Student: The target is a bacterial CHY-type domain-containing protein: MERPVVRGAVVDDETRCAHYHGPSDIIAIKFRCCGEFYPCFRCHQDAADHPIERWPIADQEQPAVLCGACGHVLTVRGYLDSSGCPSCSAQFNERCALHHHLYFEPASV

The starting nanobody, numbered sequentially along its chain, is: EVQLVESGGGLVQPGRSLTLSCAASGFSSGILDGGWYRQAPGKQRELVAAILGDVTSYADSVKGRFTISRDNAKNSIYLQMNSLRPEDTALYYCAASFYEDQMKLYWGQGTQVTVSS

Folding the sequences together gives this model.
């Protein structure tokens, strides 16, 4: 199977979790610190024995965001530049923009 | 209807401080996730600070100078801006999600902050 395993408190096949499970909460993040996919930062905090390490700006081409609707994996840049999945057109939750600084290093000035 | 109303902007001299407030109304529950964005003329809107339960995060350009906080009893979030610089000049927007509608990010209309001699 080419679809990555998603860890954490996953509640359905589209990677919704116990913390965020609205219709558009369909992504999982590959965390730089461990290489594992979790639906959200809270799932990582609950399961992991280590703190989050953010993806640095130099690594924006890393495939780190899973679309739970279709299994497509976006690069960090591809995810930050889009409102939905480029493969299946599923809409991503706008609220997740508030989480970006937890997962990805912001652009340096 | 859901409204986010920002206040506290204005014209200040470099090195001074401002506190922005954002009051939410229209939902009976509290803010789930909240944040402040800013947009300077000719630039893209950028996330400045977010408050996600007890977790906070900041843009690198404002770390150590800005502090986001919230008061759940008033259904409000705040941005304390210290040591303001001319490059902090922007229209500042409050953004929030609510338990009643977790798919959507709601936006205020913005409050202008101008840092100039």

Tutor: Every structure here is computed, and each effect reflects a prediction model's score for the interface rather than a measurement.

Student: The first variant is Asp33Glu+Ser97Gly. The binder's Asp33, in CDR1, hydrogen-bonds to target Tyr20 and His99 and rests against target Arg95, which Ser97 in CDR3 also touches. What happens?

Tutor: Predicted affinity increases, and this becomes the current lead. Glu33 keeps both hydrogen bonds and now packs against those two residues, while Gly97 hardly reaches target Arg95. Binder Asp54 gains a salt bridge to target Arg42. The longer acid may reach its partners more comfortably, though the two edits are not tested separately.

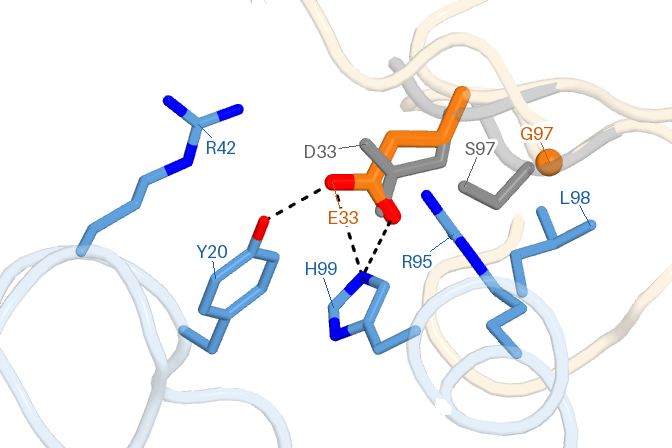
Asp33Glu+Ser97Gly near target Tyr20, Arg42, Arg95 and His99, with old side chains gray, new ones orange and target residues blue. Only one of the repeated predictions is pictured each time, with dashes for its possible hydrogen bonds; the description keeps to bonds found in a majority of the models.

Student: What about Val55Thr+Leu105Tyr? Val55 in CDR2 touches target Phe41 and Leu102. Leu105 in CDR3 lies against target Glu94, Arg95 and Leu98, with a backbone hydrogen bond to Glu94.

Tutor: This is expected to be a much weaker binder, and it cannot be placed reliably on the target. Threonine brings a hydroxyl to a nonpolar patch, and tyrosine may be too large for the leucine's space. Either could be responsible.

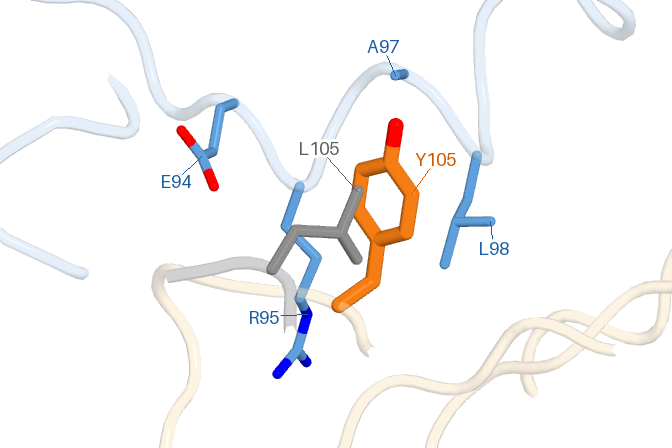
Leu105Tyr beside target Glu94, Arg95, Ala97 and Leu98.

Student: Met103 in CDR3 sits against the target's loop residues Pro23 and Ser24. How does Met103Arg fare?

Tutor: Predicted affinity is essentially unchanged, so the current lead keeps methionine. Arg103 touches and hydrogen-bonds to target Ser24, and its backbone pairs with that of target Glu94. These polar contacts may offset the lost packing against Pro23.

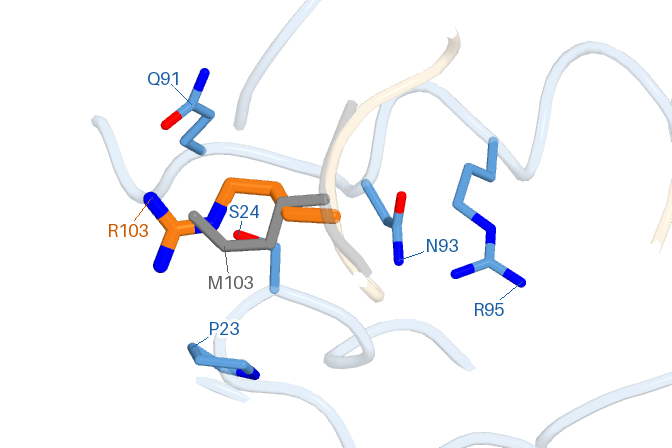
Met103Arg with target Pro23, Ser24, Asn93 and Arg95.

Student: Take Glu33Arg+Lys104Tyr+Leu105Asp. Glu33 bonds to target Tyr20 and His99, Lys104 in CDR3 only grazes target Glu94 and Arg95, and Leu105 covers those two and Leu98.

Tutor: It is far inferior by the score, with no dependable binding arrangement. Arg33 would put a positive charge near the target's Arg42 and Arg95, while Asp105 would put an acid beside its Glu94 and nonpolar Leu98. Both look unfavorable, but the result belongs to all three edits together.

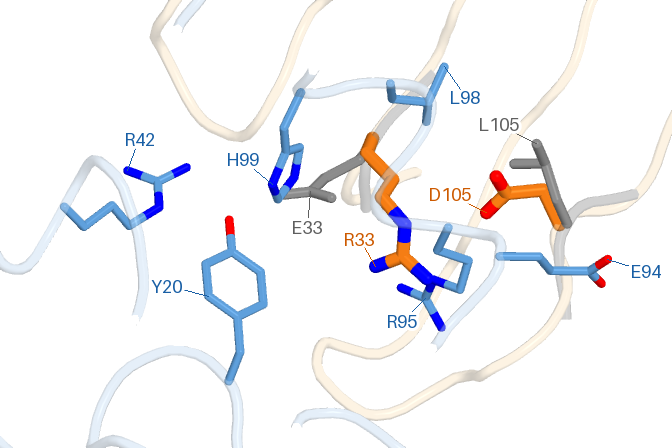
Leu105Asp and Glu33Arg, overlaid on the current lead's pose, with target Tyr20, Arg42, Glu94, Arg95, Leu98 and His99.

Student: And Glu33Gln alone, replacing the acid that bonds to target Tyr20 and His99 with an amide?

Tutor: Predicted affinity decreases sharply, and the modelled complex is too uncertain to show contacts. Glutamine has nearly the same size and can still form hydrogen bonds, which suggests that the negative charge matters in this arginine-flanked part of the target.

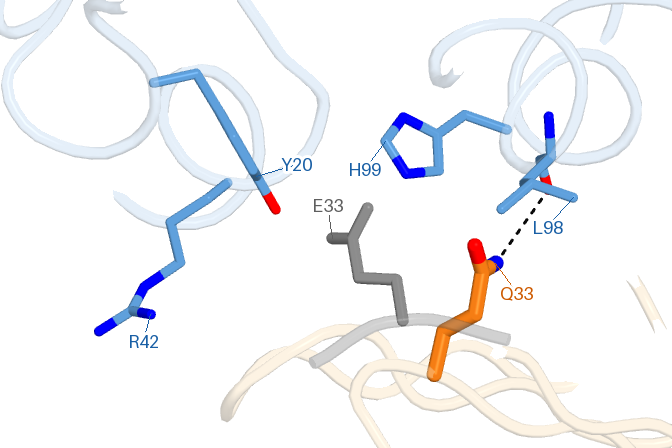
Glu33Gln among target Tyr20, Arg42, Leu98 and His99.

Student: How about Lys104Asn+Leu105Trp? Lys104 brushes target Glu94 and Arg95, whereas Leu105 packs against both and against Leu98.

Tutor: That is a much poorer predicted binder, without a trustworthy placement. Tryptophan's rigid double ring may not fit where leucine does. Every variant replacing Leu105 so far fares badly, although each carries other edits too.

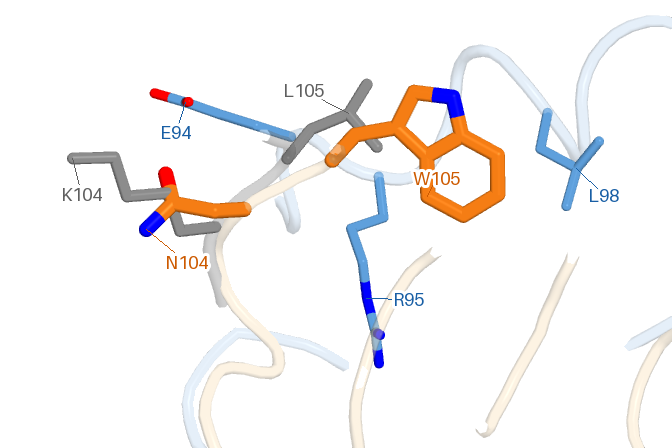
Lys104Asn+Leu105Trp next to target Glu94, Arg95 and Leu98.

Student: What does Glu33Thr do, given the glutamate's packing and hydrogen bonds with target Tyr20 and His99?

Tutor: The variant is expected to be a far weaker binder, and its position on the target is unresolved. Threonine is short, branched and neutral, so it probably supplies neither the reach nor the charge of glutamate.

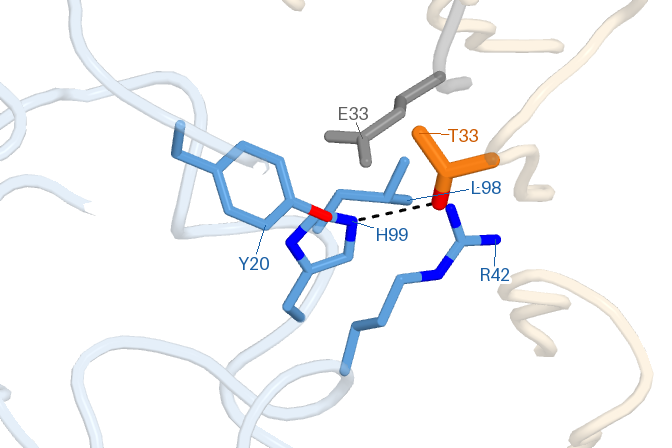
Glu33Thr with target Tyr20, Arg42, Leu98 and His99.

Student: Next is Gly53Met+Phe98Met. Gly53 in CDR2 has only marginal contact with target Arg42, as does Phe98 in CDR3 with target Arg95.

Tutor: Predicted affinity decreases, and the current lead stays. Met53 still scarcely meets Arg42. Met98 gains a backbone hydrogen bond to Arg95 and binder Glu33 picks up target Leu98, but binder Leu52 loses its backbone hydrogen bond to Arg42. Perhaps glycine allows a loop shape that supports that bond, though its role is not isolated.

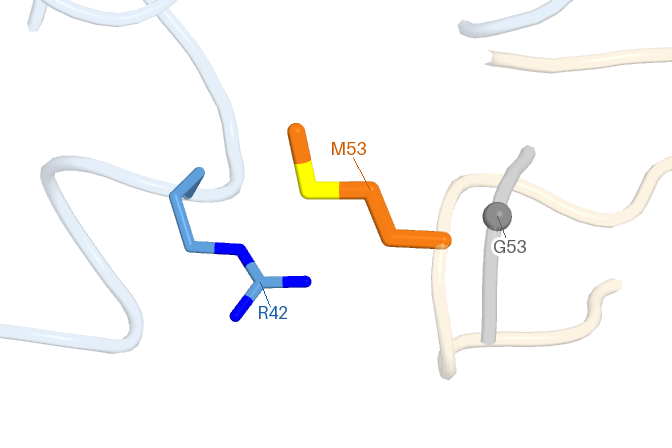
Gly53Met beside target Arg42.

Student: Consider Leu32Phe+Gly34Ala+Ala50Ile. In CDR1, Leu32 just skims target Arg95 and Gly34 skims target Leu98. Ala50 in CDR2 rests on that same leucine.

Tutor: This is a better predicted binder and becomes the current lead. Phe32 packs against target Tyr20 and Arg95, Ile50 spans target Leu98 and Leu102, and Ala34 still makes little contact. Binder Glu33 gains a salt bridge to target Arg42, and target His101 gains a hydrogen bond with binder Ser57 and a backbone one with binder Tyr58.

Some packing is lost, between Glu33 and target His99 and between binder Leu47 and Leu52 and target Leu98. The larger nonpolar side chains plausibly fill the interface better overall, but no single edit can take the credit.

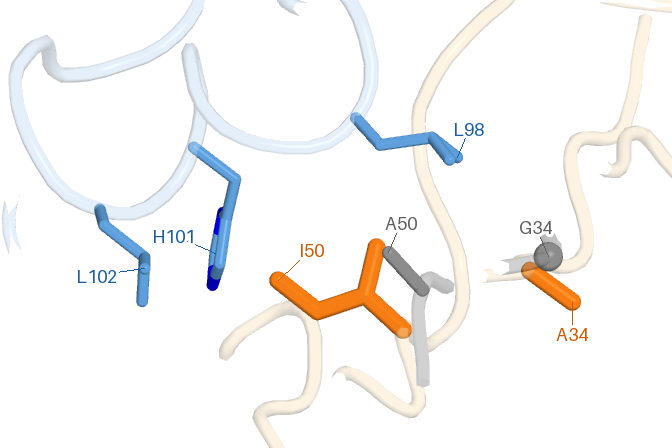
Ala50Ile and Gly34Ala near target Leu98, His101 and Leu102.

Student: The binder's Gly97 is barely in contact with target Arg95. What follows from Gly97Ala?

Tutor: Predicted affinity increases, and the edit joins the current lead. Ala97 packs against Arg95, binder Glu33 adds packing and a salt bridge with that arginine, and binder Leu52 regains target Leu98. Binder Phe98 and Asp101 give up backbone hydrogen bonds to Arg95. The added methyl probably fills a small gap and helps seat the arginine beside Glu33.

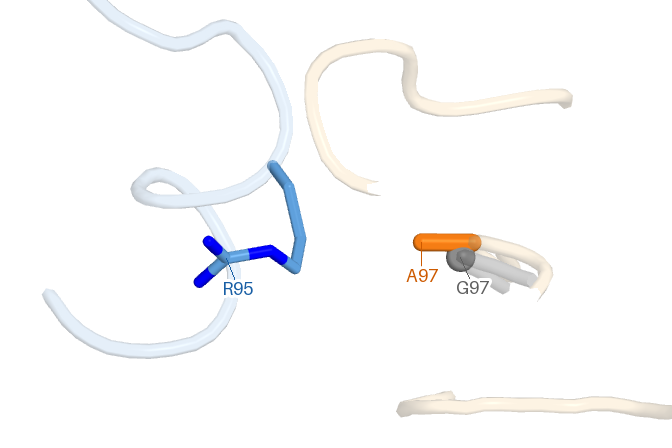
Gly97Ala next to target Arg95.

Student: What of Phe32Leu+Leu52Phe+Ser57Ala? Phe32 lies on target Tyr20 and Arg95. In CDR2, Leu52 contacts target Phe41, Leu98 and His99 and has a backbone hydrogen bond to Arg42, while Ser57 bonds to target His101.

Tutor: It is far inferior by the score, and no credible complex emerges. The edits remove an aromatic ring at position 32, remove a bonding hydroxyl at 57 and may cause crowding at 52. Any of these could contribute.

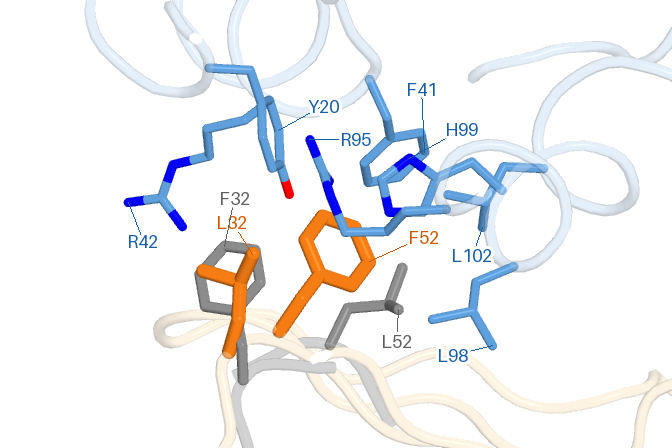
Leu52Phe and Phe32Leu among target Tyr20, Phe41, Arg95, Leu98 and His99.

Student: And Leu52Phe+Lys104Tyr? Leu52 nestles among target Phe41, Leu98 and His99, while Lys104 now lightly touches target Asn93 and Glu94.

Tutor: Predicted affinity decreases steeply, again without a reliable placement. Since Lys104 makes so little contact, a poor fit of the phenylalanine ring is the likelier cause, although an effect of tyrosine on the CDR3 loop cannot be excluded.

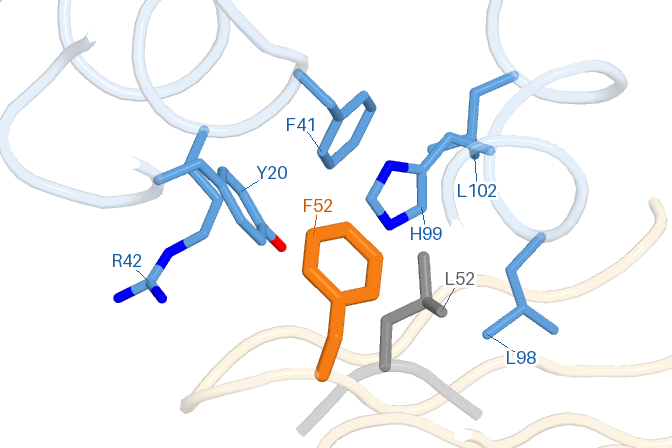
Leu52Phe with target Phe41, Arg42, Leu98, His99 and Leu102.

Student: Then there is Ala34Thr+Leu52Gln+Lys104Thr. Ala34 grazes target Leu98, Leu52 packs against target Phe41, Leu98 and His99, and Lys104 skirts target Asn93 and Glu94.

Tutor: This is a much poorer predicted binder, and its contacts cannot be read with confidence. Glutamine would put a polar amide into largely nonpolar surroundings, and threonine may crowd position 34. The result fits a preference for leucine at 52 without proving it.

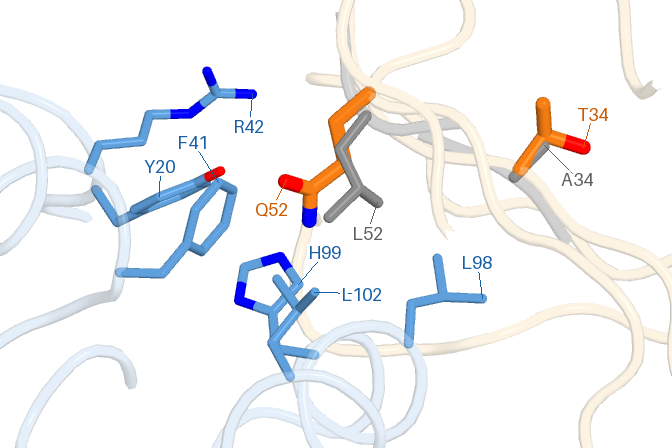
Leu52Gln and Ala34Thr, superimposed on the current lead's pose, with target Phe41, Leu98, His99 and Leu102.

Student: How does Ser57Lys compare? The serine hydrogen-bonds to target His101.

Tutor: It is expected to be a much weaker binder. Lys57 lies against target Leu102 instead of bonding to His101. Backbone hydrogen bonds also disappear between binder Tyr58 and His101, and between binder Leu105 and target Glu94. The long, charged side chain seems to disturb a close approach that serine permits.

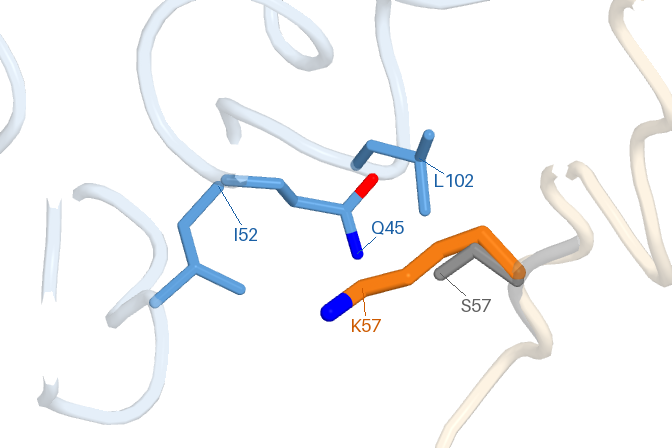
Ser57Lys, with the earlier binder overlaid on the variant's pose, near target Gln45, Ile52 and Leu102.

Student: Binder Met103 now touches target Gly22, Pro23, Ser24, Asp25 and Asn93, and its backbone bonds to that of target Glu94. What happens with Met103Leu?

Tutor: The variant is inferior by the score. Leu103 retains only the Pro23 contact, and binder Leu105 stops packing against Glu94. A long, flexible side chain probably follows this target loop better than a shorter, branched one, which would also explain why arginine is tolerated in the earlier variant.

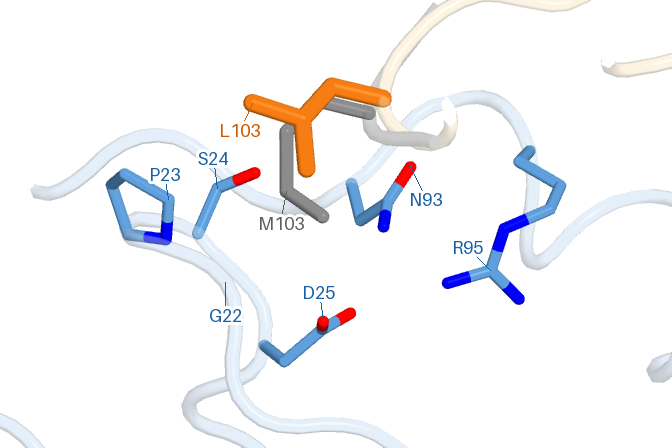
Met103Leu alongside target Gly22, Pro23, Ser24, Asp25 and Asn93.

Student: What about Glu33Asp+Ile50Ala? Glu33 hydrogen-bonds to target Tyr20 and His99 and forms salt bridges with target Arg42 and Arg95. Ile50 covers target Leu98 and Leu102.

Tutor: Predicted affinity decreases greatly. Asp33 holds on to Arg95 and His99 but loses Tyr20 and Arg42, and Ala50 reaches only Leu98. Binder Leu47 regains contact with Leu98, but binder Ser57 and Tyr58 lose their bonds to target His101. Both shorter side chains appear unable to span their partners, though their shares of the loss are unknown.

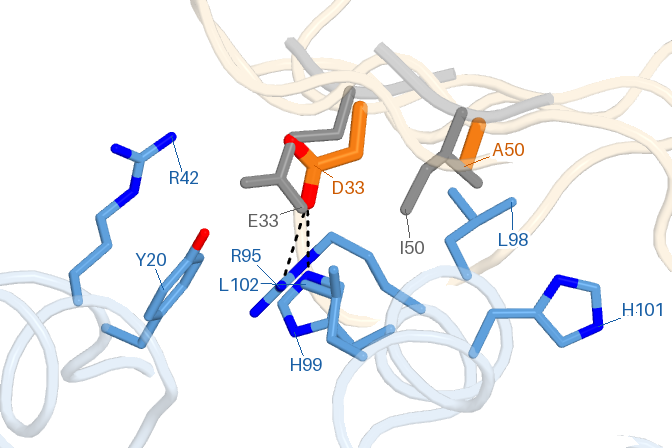
Glu33Asp+Ile50Ala amid target Tyr20, Arg42, Arg95, Leu98, His99, His101 and Leu102.

Student: Which design ranks highest overall?

Tutor: The current lead, which differs from the start by Leu32Phe+Asp33Glu+Gly34Ala+Ala50Ile+Ser97Ala. It is a far better predicted binder than the starting nanobody, and its interface is modelled with confidence. Its sequence is: EVQLVESGGGLVQPGRSLTLSCAASGFSSGIFEAGWYRQAPGKQRELVAIILGDVTSYADSVKGRFTISRDNAKNSIYLQMNSLRPEDTALYYCAAAFYEDQMKLYWGQGTQVTVSS

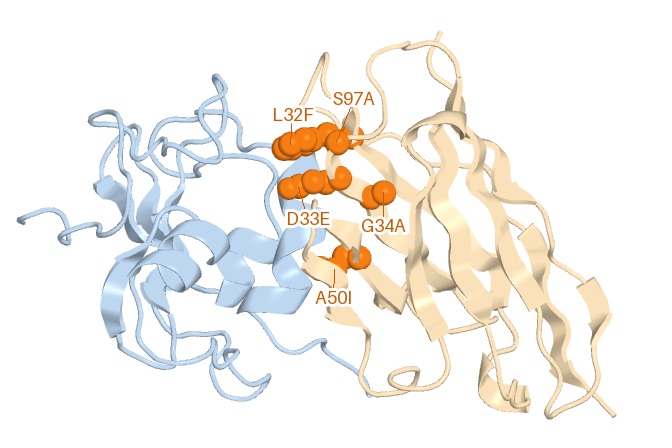
The whole final complex, with the target pale blue, the binder pale orange and side chains that differ from the start as orange spheres.

Student: So what does this target want from a binder?

Tutor: The predictions most clearly favor glutamate at binder position 33, with the charge and reach to engage target Tyr20, His99, Arg42 and Arg95. Nearby, they prefer alanine over glycine at 97, against that same Arg95. They also favor a small hydrogen-bonding serine at 57, facing target His101, and a long, flexible residue such as methionine at 103, along the target loop around Pro23.

On the target's helical surface of Phe41, Leu98 and Leu102, they favor aliphatic side chains: binder Ile50, Leu52, Val55 and Leu105. Binder Phe32 adds an aromatic ring against target Tyr20 and Arg95. These preferences come from combined edits, so they are less certain individually.

The predictions argue against neutral or positive residues at 33, lysine at 57 and leucine at 103, and more tentatively against aromatic or polar replacements for the leucines at 52 and 105.